Editing a minibinder against a Clostridium oxidase family protein

The target is a pyridoxamine 5'-phosphate oxidase family protein from Clostridium, possibly one domain of it: MNKRLIALLCGTVMVFSLTGCGNKADNNVTENNTGVIIENASVDSISKASTKAFYEESSLKGQELVDAVNARTGTFTYATTNEDGSPNLAIFGFGMIDENYAMAGISENQTLENLKRNKIAVVSFYQYDANATDKLERNKGARLVVKVIEDQAKIDELKGKTEGKSNENTTFFEIVEIKPLG

The starting binder has 71 residues: SRRTFEFDVSGASVGETIEEALELDTAVIRFLNEEGVDPEETIEALAKIFREVQEALRAGEGKIRVNAEVD

The site has two main parts. The binder's two helices lie across target strands carrying Thr77, Leu89, Ile91, Val122 and Arg143. Its second strand pairs, backbone to backbone, with the target's N-terminal strand from Arg4 to Gly11.

All structures and outcomes here are computed, so each verdict reflects a modelled interface rather than an experiment. Every design is compared with the reference, the best design so far, which is initially the starting binder.

What does Glu34Tyr + Phe50His, one edit in each helix, do? The result is a large predicted loss, with no reliable placement of the binder. Glu34 only grazed target Tyr128 and Asn139, whereas Phe50 rested on target Thr77, Leu89, Ala90 and Ile91. A smaller, more polar ring may suit that largely nonpolar patch poorly, though either edit could be responsible.

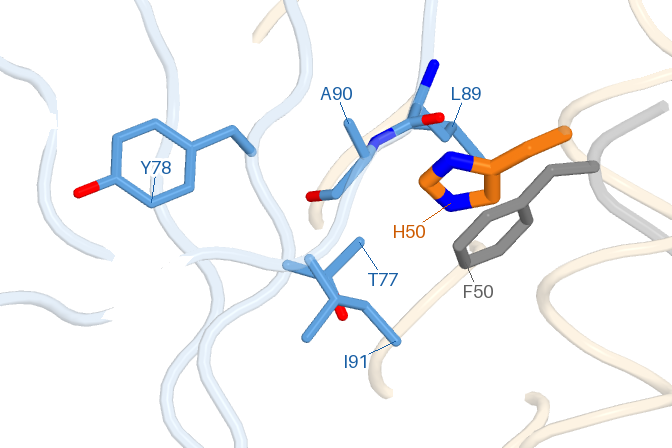
Phe50His overlaid on the reference pose near target Thr77, Leu89, Ala90 and Ile91, with the old side chain gray, the new one orange and target residues blue. Throughout, dashed lines are the polar contacts of just the one model drawn; some don't hold up in repeat predictions, and the text doesn't count them.

How does Leu22Phe fare in the first helix? It comes out far behind in the prediction, and the binder's position becomes uncertain. Leu22 nestled among target Thr77, Ala79, Val122, Ser124 and Arg143. Phenylalanine is also hydrophobic, so its larger, flat shape is the likely difficulty.

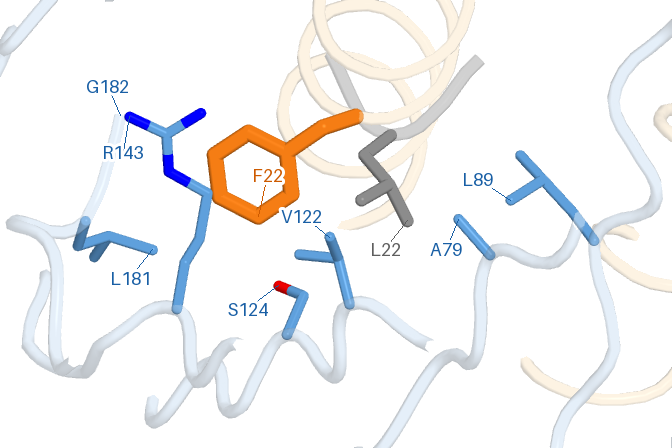
Leu22Phe beside target Ala79, Val122, Ser124 and Arg143.

What follows from Gln54Met + Arg58Asn in the second helix? The pair is predicted to be very damaging and yields no dependable pose. Gln54 lay at the fringe of target Asn82, Pro87 and Asn88, while Arg58 formed a salt bridge with target Asp84. Short, neutral asparagine cannot supply that charge pairing, which may contribute.

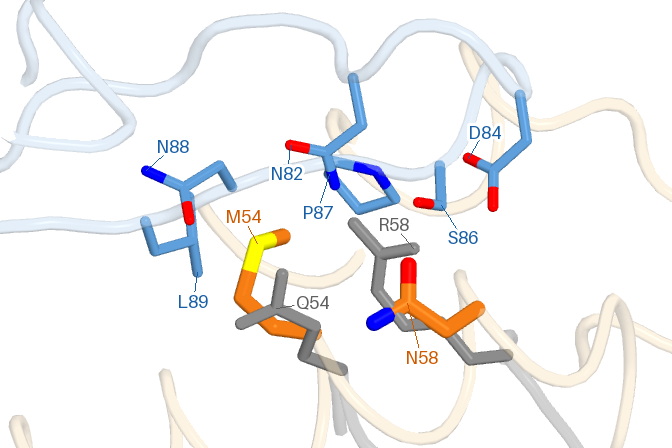
Gln54Met + Arg58Asn overlaid on the reference pose near target Asn82, Asp84 and Pro87.

What about Gln54Ser + Ile64Gln, in the second helix and second strand? This design comes out behind in the prediction. Both positions make only glancing contacts before and after, 54 near target Pro87 and 64 near target Gly11. Binder Phe50 loses touch with target Ala90, but the contacts offer no clear cause.

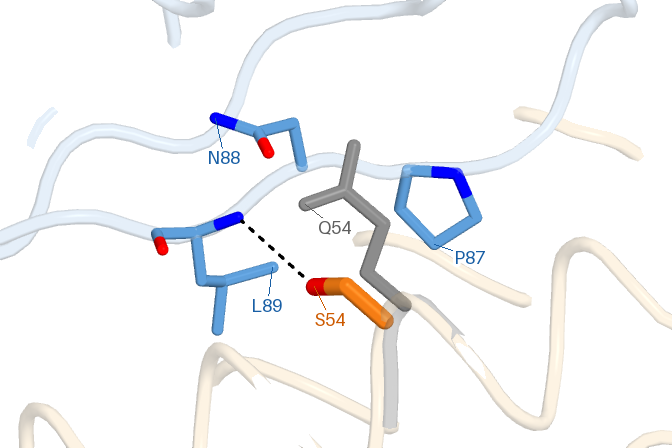
Gln54Ser near target Pro87, Asn88 and Leu89, with the old binder overlaid on the new pose.

Does Asp71Glu, at the binder's C-terminus, matter? It is predicted to be tolerated, and the reference stays. Either residue forms a backbone hydrogen bond with target Arg4 and leans on target Ile6. Backbone pairing probably cares little about a slightly longer side chain of the same charge.

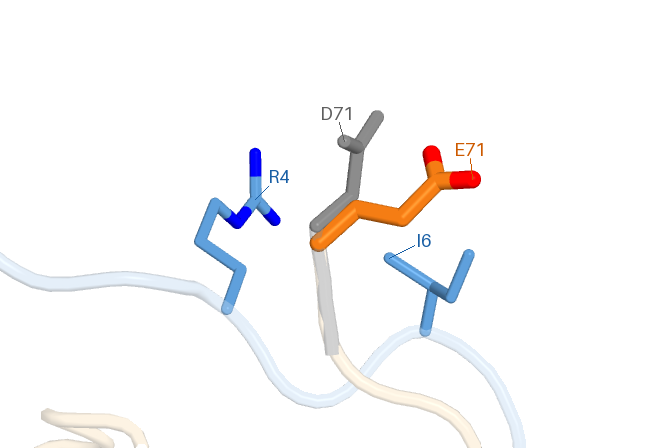
Asp71Glu beside target Arg4 and Ile6.

How does the first helix take Val14Ser + Glu19Ala? A large predicted loss follows, without a trustworthy pose. Val14 sat against target Glu39, Ala41 and Gly85, and Glu19 formed salt bridges with target Arg143 and Lys179. The edits remove nonpolar surface and a complementary charge together, so their effects cannot be separated.

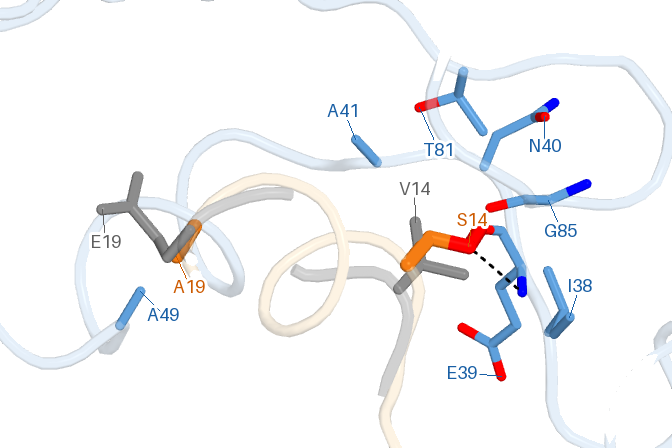
Val14Ser + Glu19Ala near target Glu39, Ala41, Ala49 and Gly85.

What does Arg58Leu do by itself? It falls far behind in the prediction. Leucine still reaches target Asp84, but offers a hydrocarbon surface where arginine made a salt bridge. Both replacements tried here remove the positive charge and accompany large losses, suggesting that this charge pair helps position the starting binder.

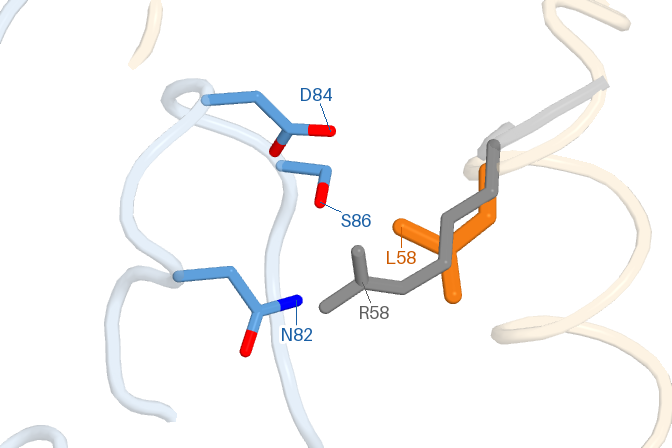
Arg58Leu beside target Asn82, Asp84 and Ser86.

What happens with Ile49Met in the second helix? It brings a predicted gain and becomes the reference. Isoleucine touched target Leu8, and the longer, more flexible methionine reaches target Cys10 as well. Binder Val28 and Val66 now also meet Leu8, and binder Glu52 hydrogen-bonds to the backbone of Cys10. The target's N-terminal strand appears better seated, despite a backbone hydrogen bond lost between binder Leu22 and target Arg143.

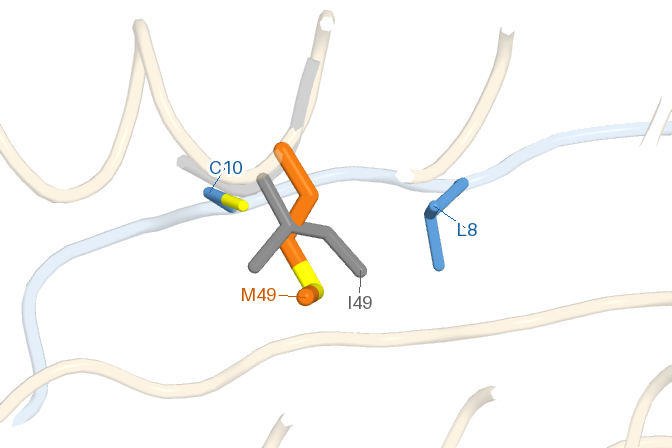
Ile49Met beside target Leu8 and Cys10.

Where does Ala21Leu + Gln54Phe, enlarging a residue in each helix, lead? The prediction shows a large loss. Leu21 touches target Pro87 and Leu89, as alanine did. In the current reference Gln54 hydrogen-bonds to target Asn82 and Ser86, and phenylalanine trades those bonds for packing against target Asn88 and Leu89. Lost polar contacts or crowding around Leu89 could be the cause.

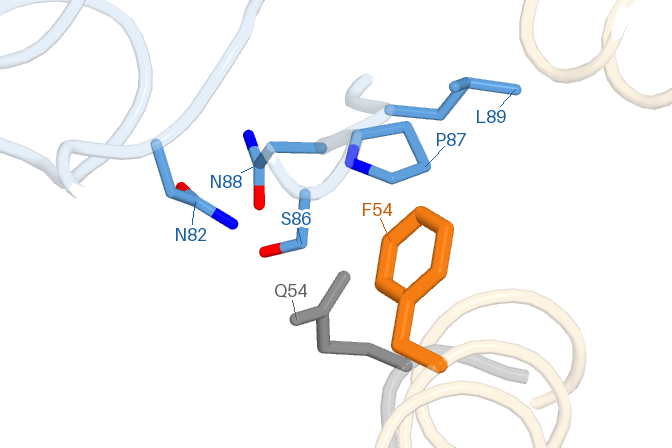
Gln54Phe among target Asn82, Ser86, Asn88 and Leu89.

What is the effect of Val14Pro at the start of the first helix? It is predicted to be damaging. Proline keeps valine's contacts with target Glu39 and Ala41 and adds target Asn40, so missing local packing is not the explanation. Its ring constrains the backbone and may shift the helix, but the contacts leave this unsettled.

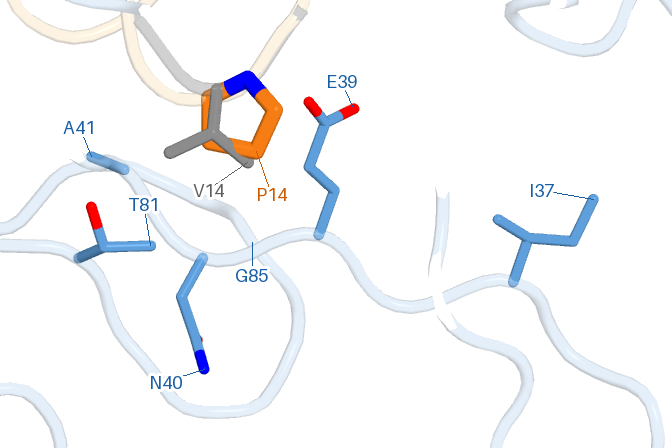
Val14Pro beside target Glu39, Asn40 and Ala41.

How does Phe50Tyr + Val66Leu, in the second helix and second strand, compare? It comes out level in the prediction and is not kept. The pose shifts, with Tyr50 retaining target Leu89, Ala90 and Ile91 but leaving target Thr77. Leu66 lacks valine's steady hold on target Leu8 and Cys10, while binder Glu23 and Arg30 gain contacts with target Lys52 and Tyr55, respectively. These changes may offset one another.

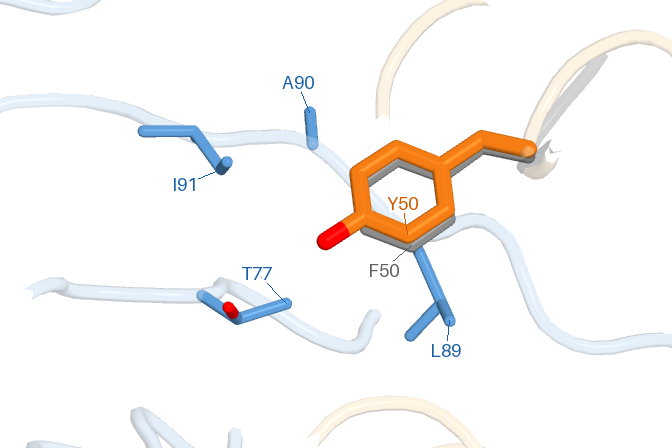
Phe50Tyr near target Thr77, Leu89, Ala90 and Ile91, with the old binder overlaid on the new pose.

What of Leu22Phe + Glu69Ile, in the first helix and second strand? Together they give a large predicted loss. Phe22 meets the same target residues as leucine, but binder Ile18 loses target Val122 and binder Ile43 loses target Ile91. Ile69 keeps the backbone bond to target Ala7 and drops the one to Ile6. Leu22Phe alone was damaging in the starting design, so it is the likelier cause, though Glu69Ile may contribute.

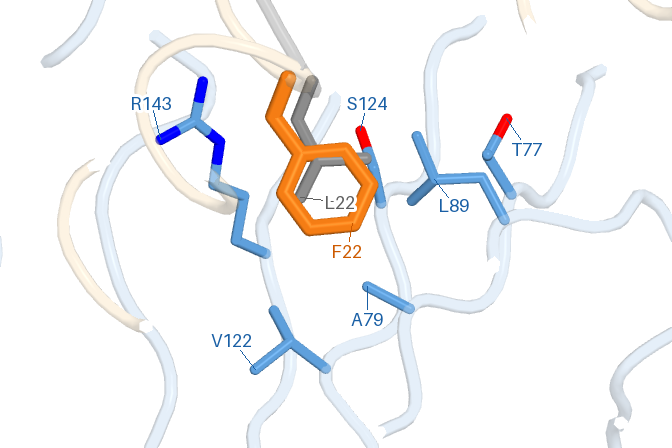
Leu22Phe among target Thr77, Ala79, Val122, Ser124 and Arg143.

How does Leu22Met turn out? This edit is predicted to be severely damaging. Methionine retains target Thr77, Ala79, Val122 and Ser124 but no longer lies against target Arg143. Since both a flexible chain and an aromatic ring do poorly here, the pocket seems to favor leucine's compact, branched shape.

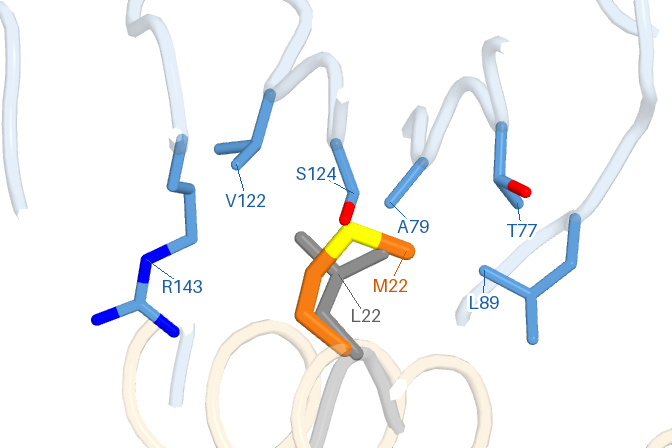
Leu22Met near target Thr77, Ala79, Val122 and Arg143, with the old binder overlaid on the new pose.

What comes of Phe50Ser + Glu61Ser, in the second helix and the following loop? The design lands far behind in the prediction. Ser50 touches target Leu89 and hydrogen-bonds to its backbone, but gives up target Thr77, Ala90 and Ile91. Ser61 keeps target Thr12 and adds a bond to the backbone of target Val13. The new bonds probably cannot replace the ring's packing, although neither edit is tested alone.

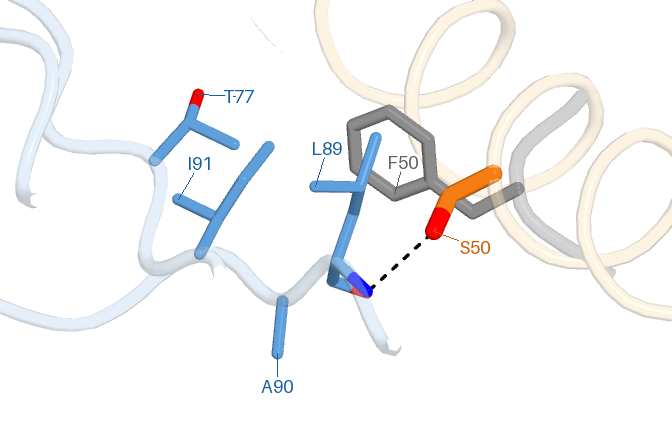
Phe50Ser near target Thr77, Leu89, Ala90 and Ile91.

And Ser13Asp + Ala45Ile, just before the first helix and within the second? That combination gives a predicted loss. Ser13 brushed target Ile37 and Glu39, whereas aspartate makes no lasting contact and may be repelled by Glu39. Ile45 presses on target Leu5, which alanine only grazed, but binder Glu41 loses its bond to that residue's backbone and binder Val28 loses target Leu8. The extra bulk may disturb the target strand.

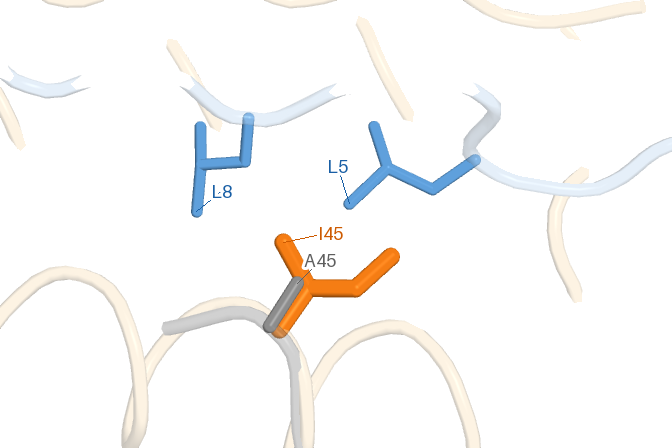
Ala45Ile beside target Leu5 and Leu8.

What does Ala47Glu + Val53Leu do in the second helix? It comes out ahead in the prediction, and both edits join Ile49Met in the reference. Glu47 just reaches target Ile91, where alanine had no steady contact. Leu53 keeps valine's light touch on target Cys10 and extends to target Leu89, while binder Val14 gains target Thr81. Leucine may fill space better, and both new residues suit helices, but such faint contacts cannot assign the credit.

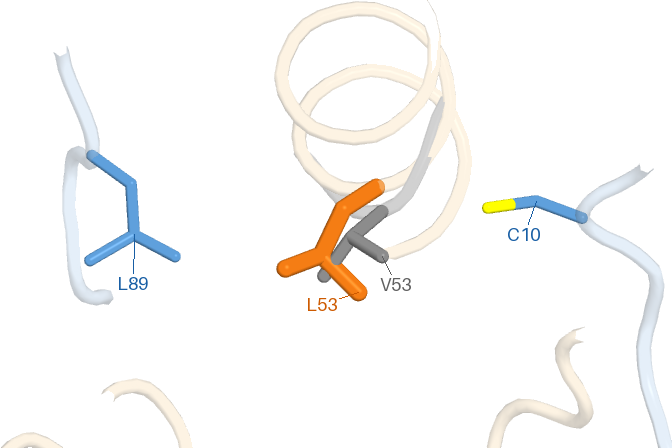
Val53Leu near target Cys10 and Leu89.

How does Ile18Phe play out in the first helix? The outcome is a predicted loss. Isoleucine rested on target Val122, and the ring additionally reaches target Ala41, Ala79, Thr80, Thr81 and Pro87. Binder Val14, however, loses Thr81. The ring may crowd its neighbors, so touching more of the target need not mean fitting it better.

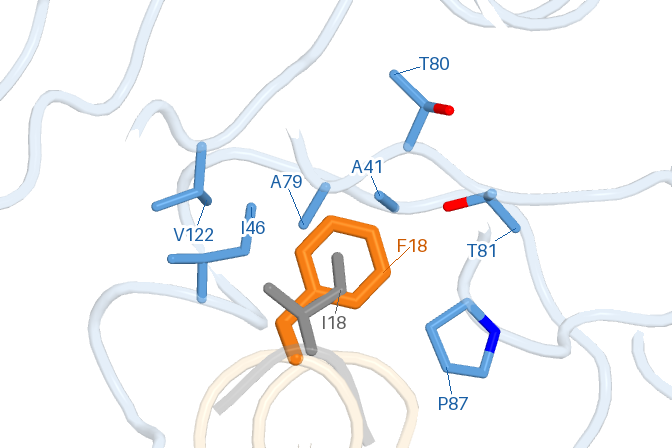
Ile18Phe among target Ala41, Ala79, Thr81, Pro87 and Val122.

What changes with Ile64Val in the second strand? The prediction barely moves, and the reference stands. Isoleucine skimmed target Gly11 and Val13, while valine settles against target Cys10. Both are branched, nonpolar residues suited to strands, which may explain the tolerance.

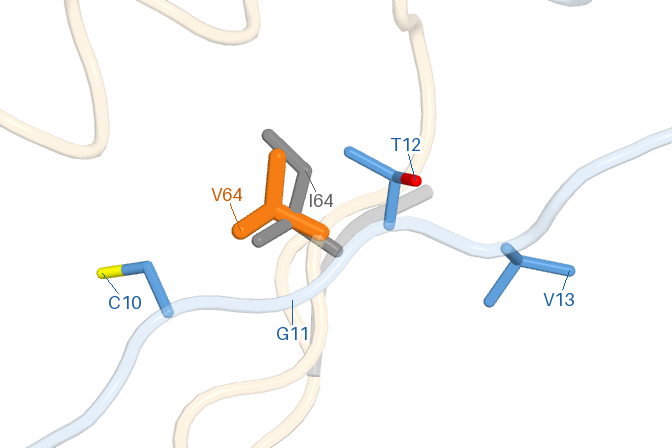
Ile64Val near target Cys10, Gly11 and Val13.

The best design overall carries Ala47Glu + Ile49Met + Val53Leu and comes out far ahead of the start in the prediction, with a confidently modelled interface: SRRTFEFDVSGASVGETIEEALELDTAVIRFLNEEGVDPEETIEALEKMFRELQEALRAGEGKIRVNAEVD

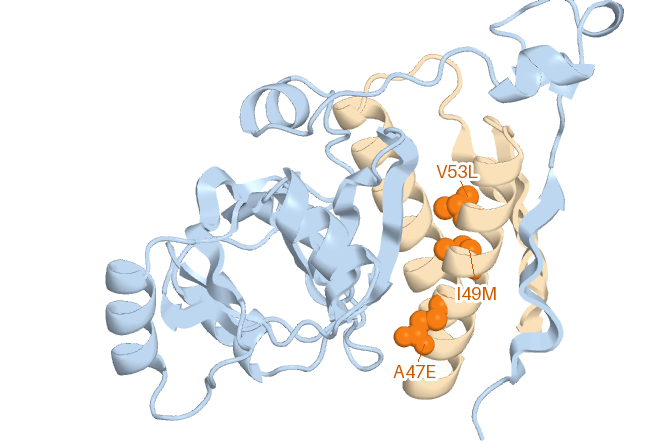
The final complex, with the target pale blue, the binder pale orange and the side chains that differ from the start as orange spheres.

The predictions favor a binder that fits the target's sheet closely. The clearest preference is leucine at binder position 22, among target Thr77, Ala79, Val122, Ser124 and Arg143. Nearby, they favor Ile18 over phenylalanine and Val14 over proline. Paired edits suggest that position 50 needs a large, mostly nonpolar ring over target Leu89, Ala90 and Ile91, either phenylalanine or possibly tyrosine.

Along the target's N-terminal strand, the modelled interface keeps backbone pairing through binder residues 65, 67, 69 and 71, and favors methionine at 49 beside target Cys10. Glu47 and Leu53 are favored as a pair, while conservative edits at 64 and 71 make little difference.

Among polar contacts, the predictions support keeping binder Glu19 opposite target Arg143 and Gln54 near target Asn82, though both were changed only alongside other edits. Arg58 mattered in the starting design, but its salt bridge with target Asp84 is not among the final model's contacts. The changes to avoid, on these predictions, are aromatic bulk at 18 or 22, methionine at 22, smaller polar residues at 50, and hydrophobic replacements for residues with polar partners.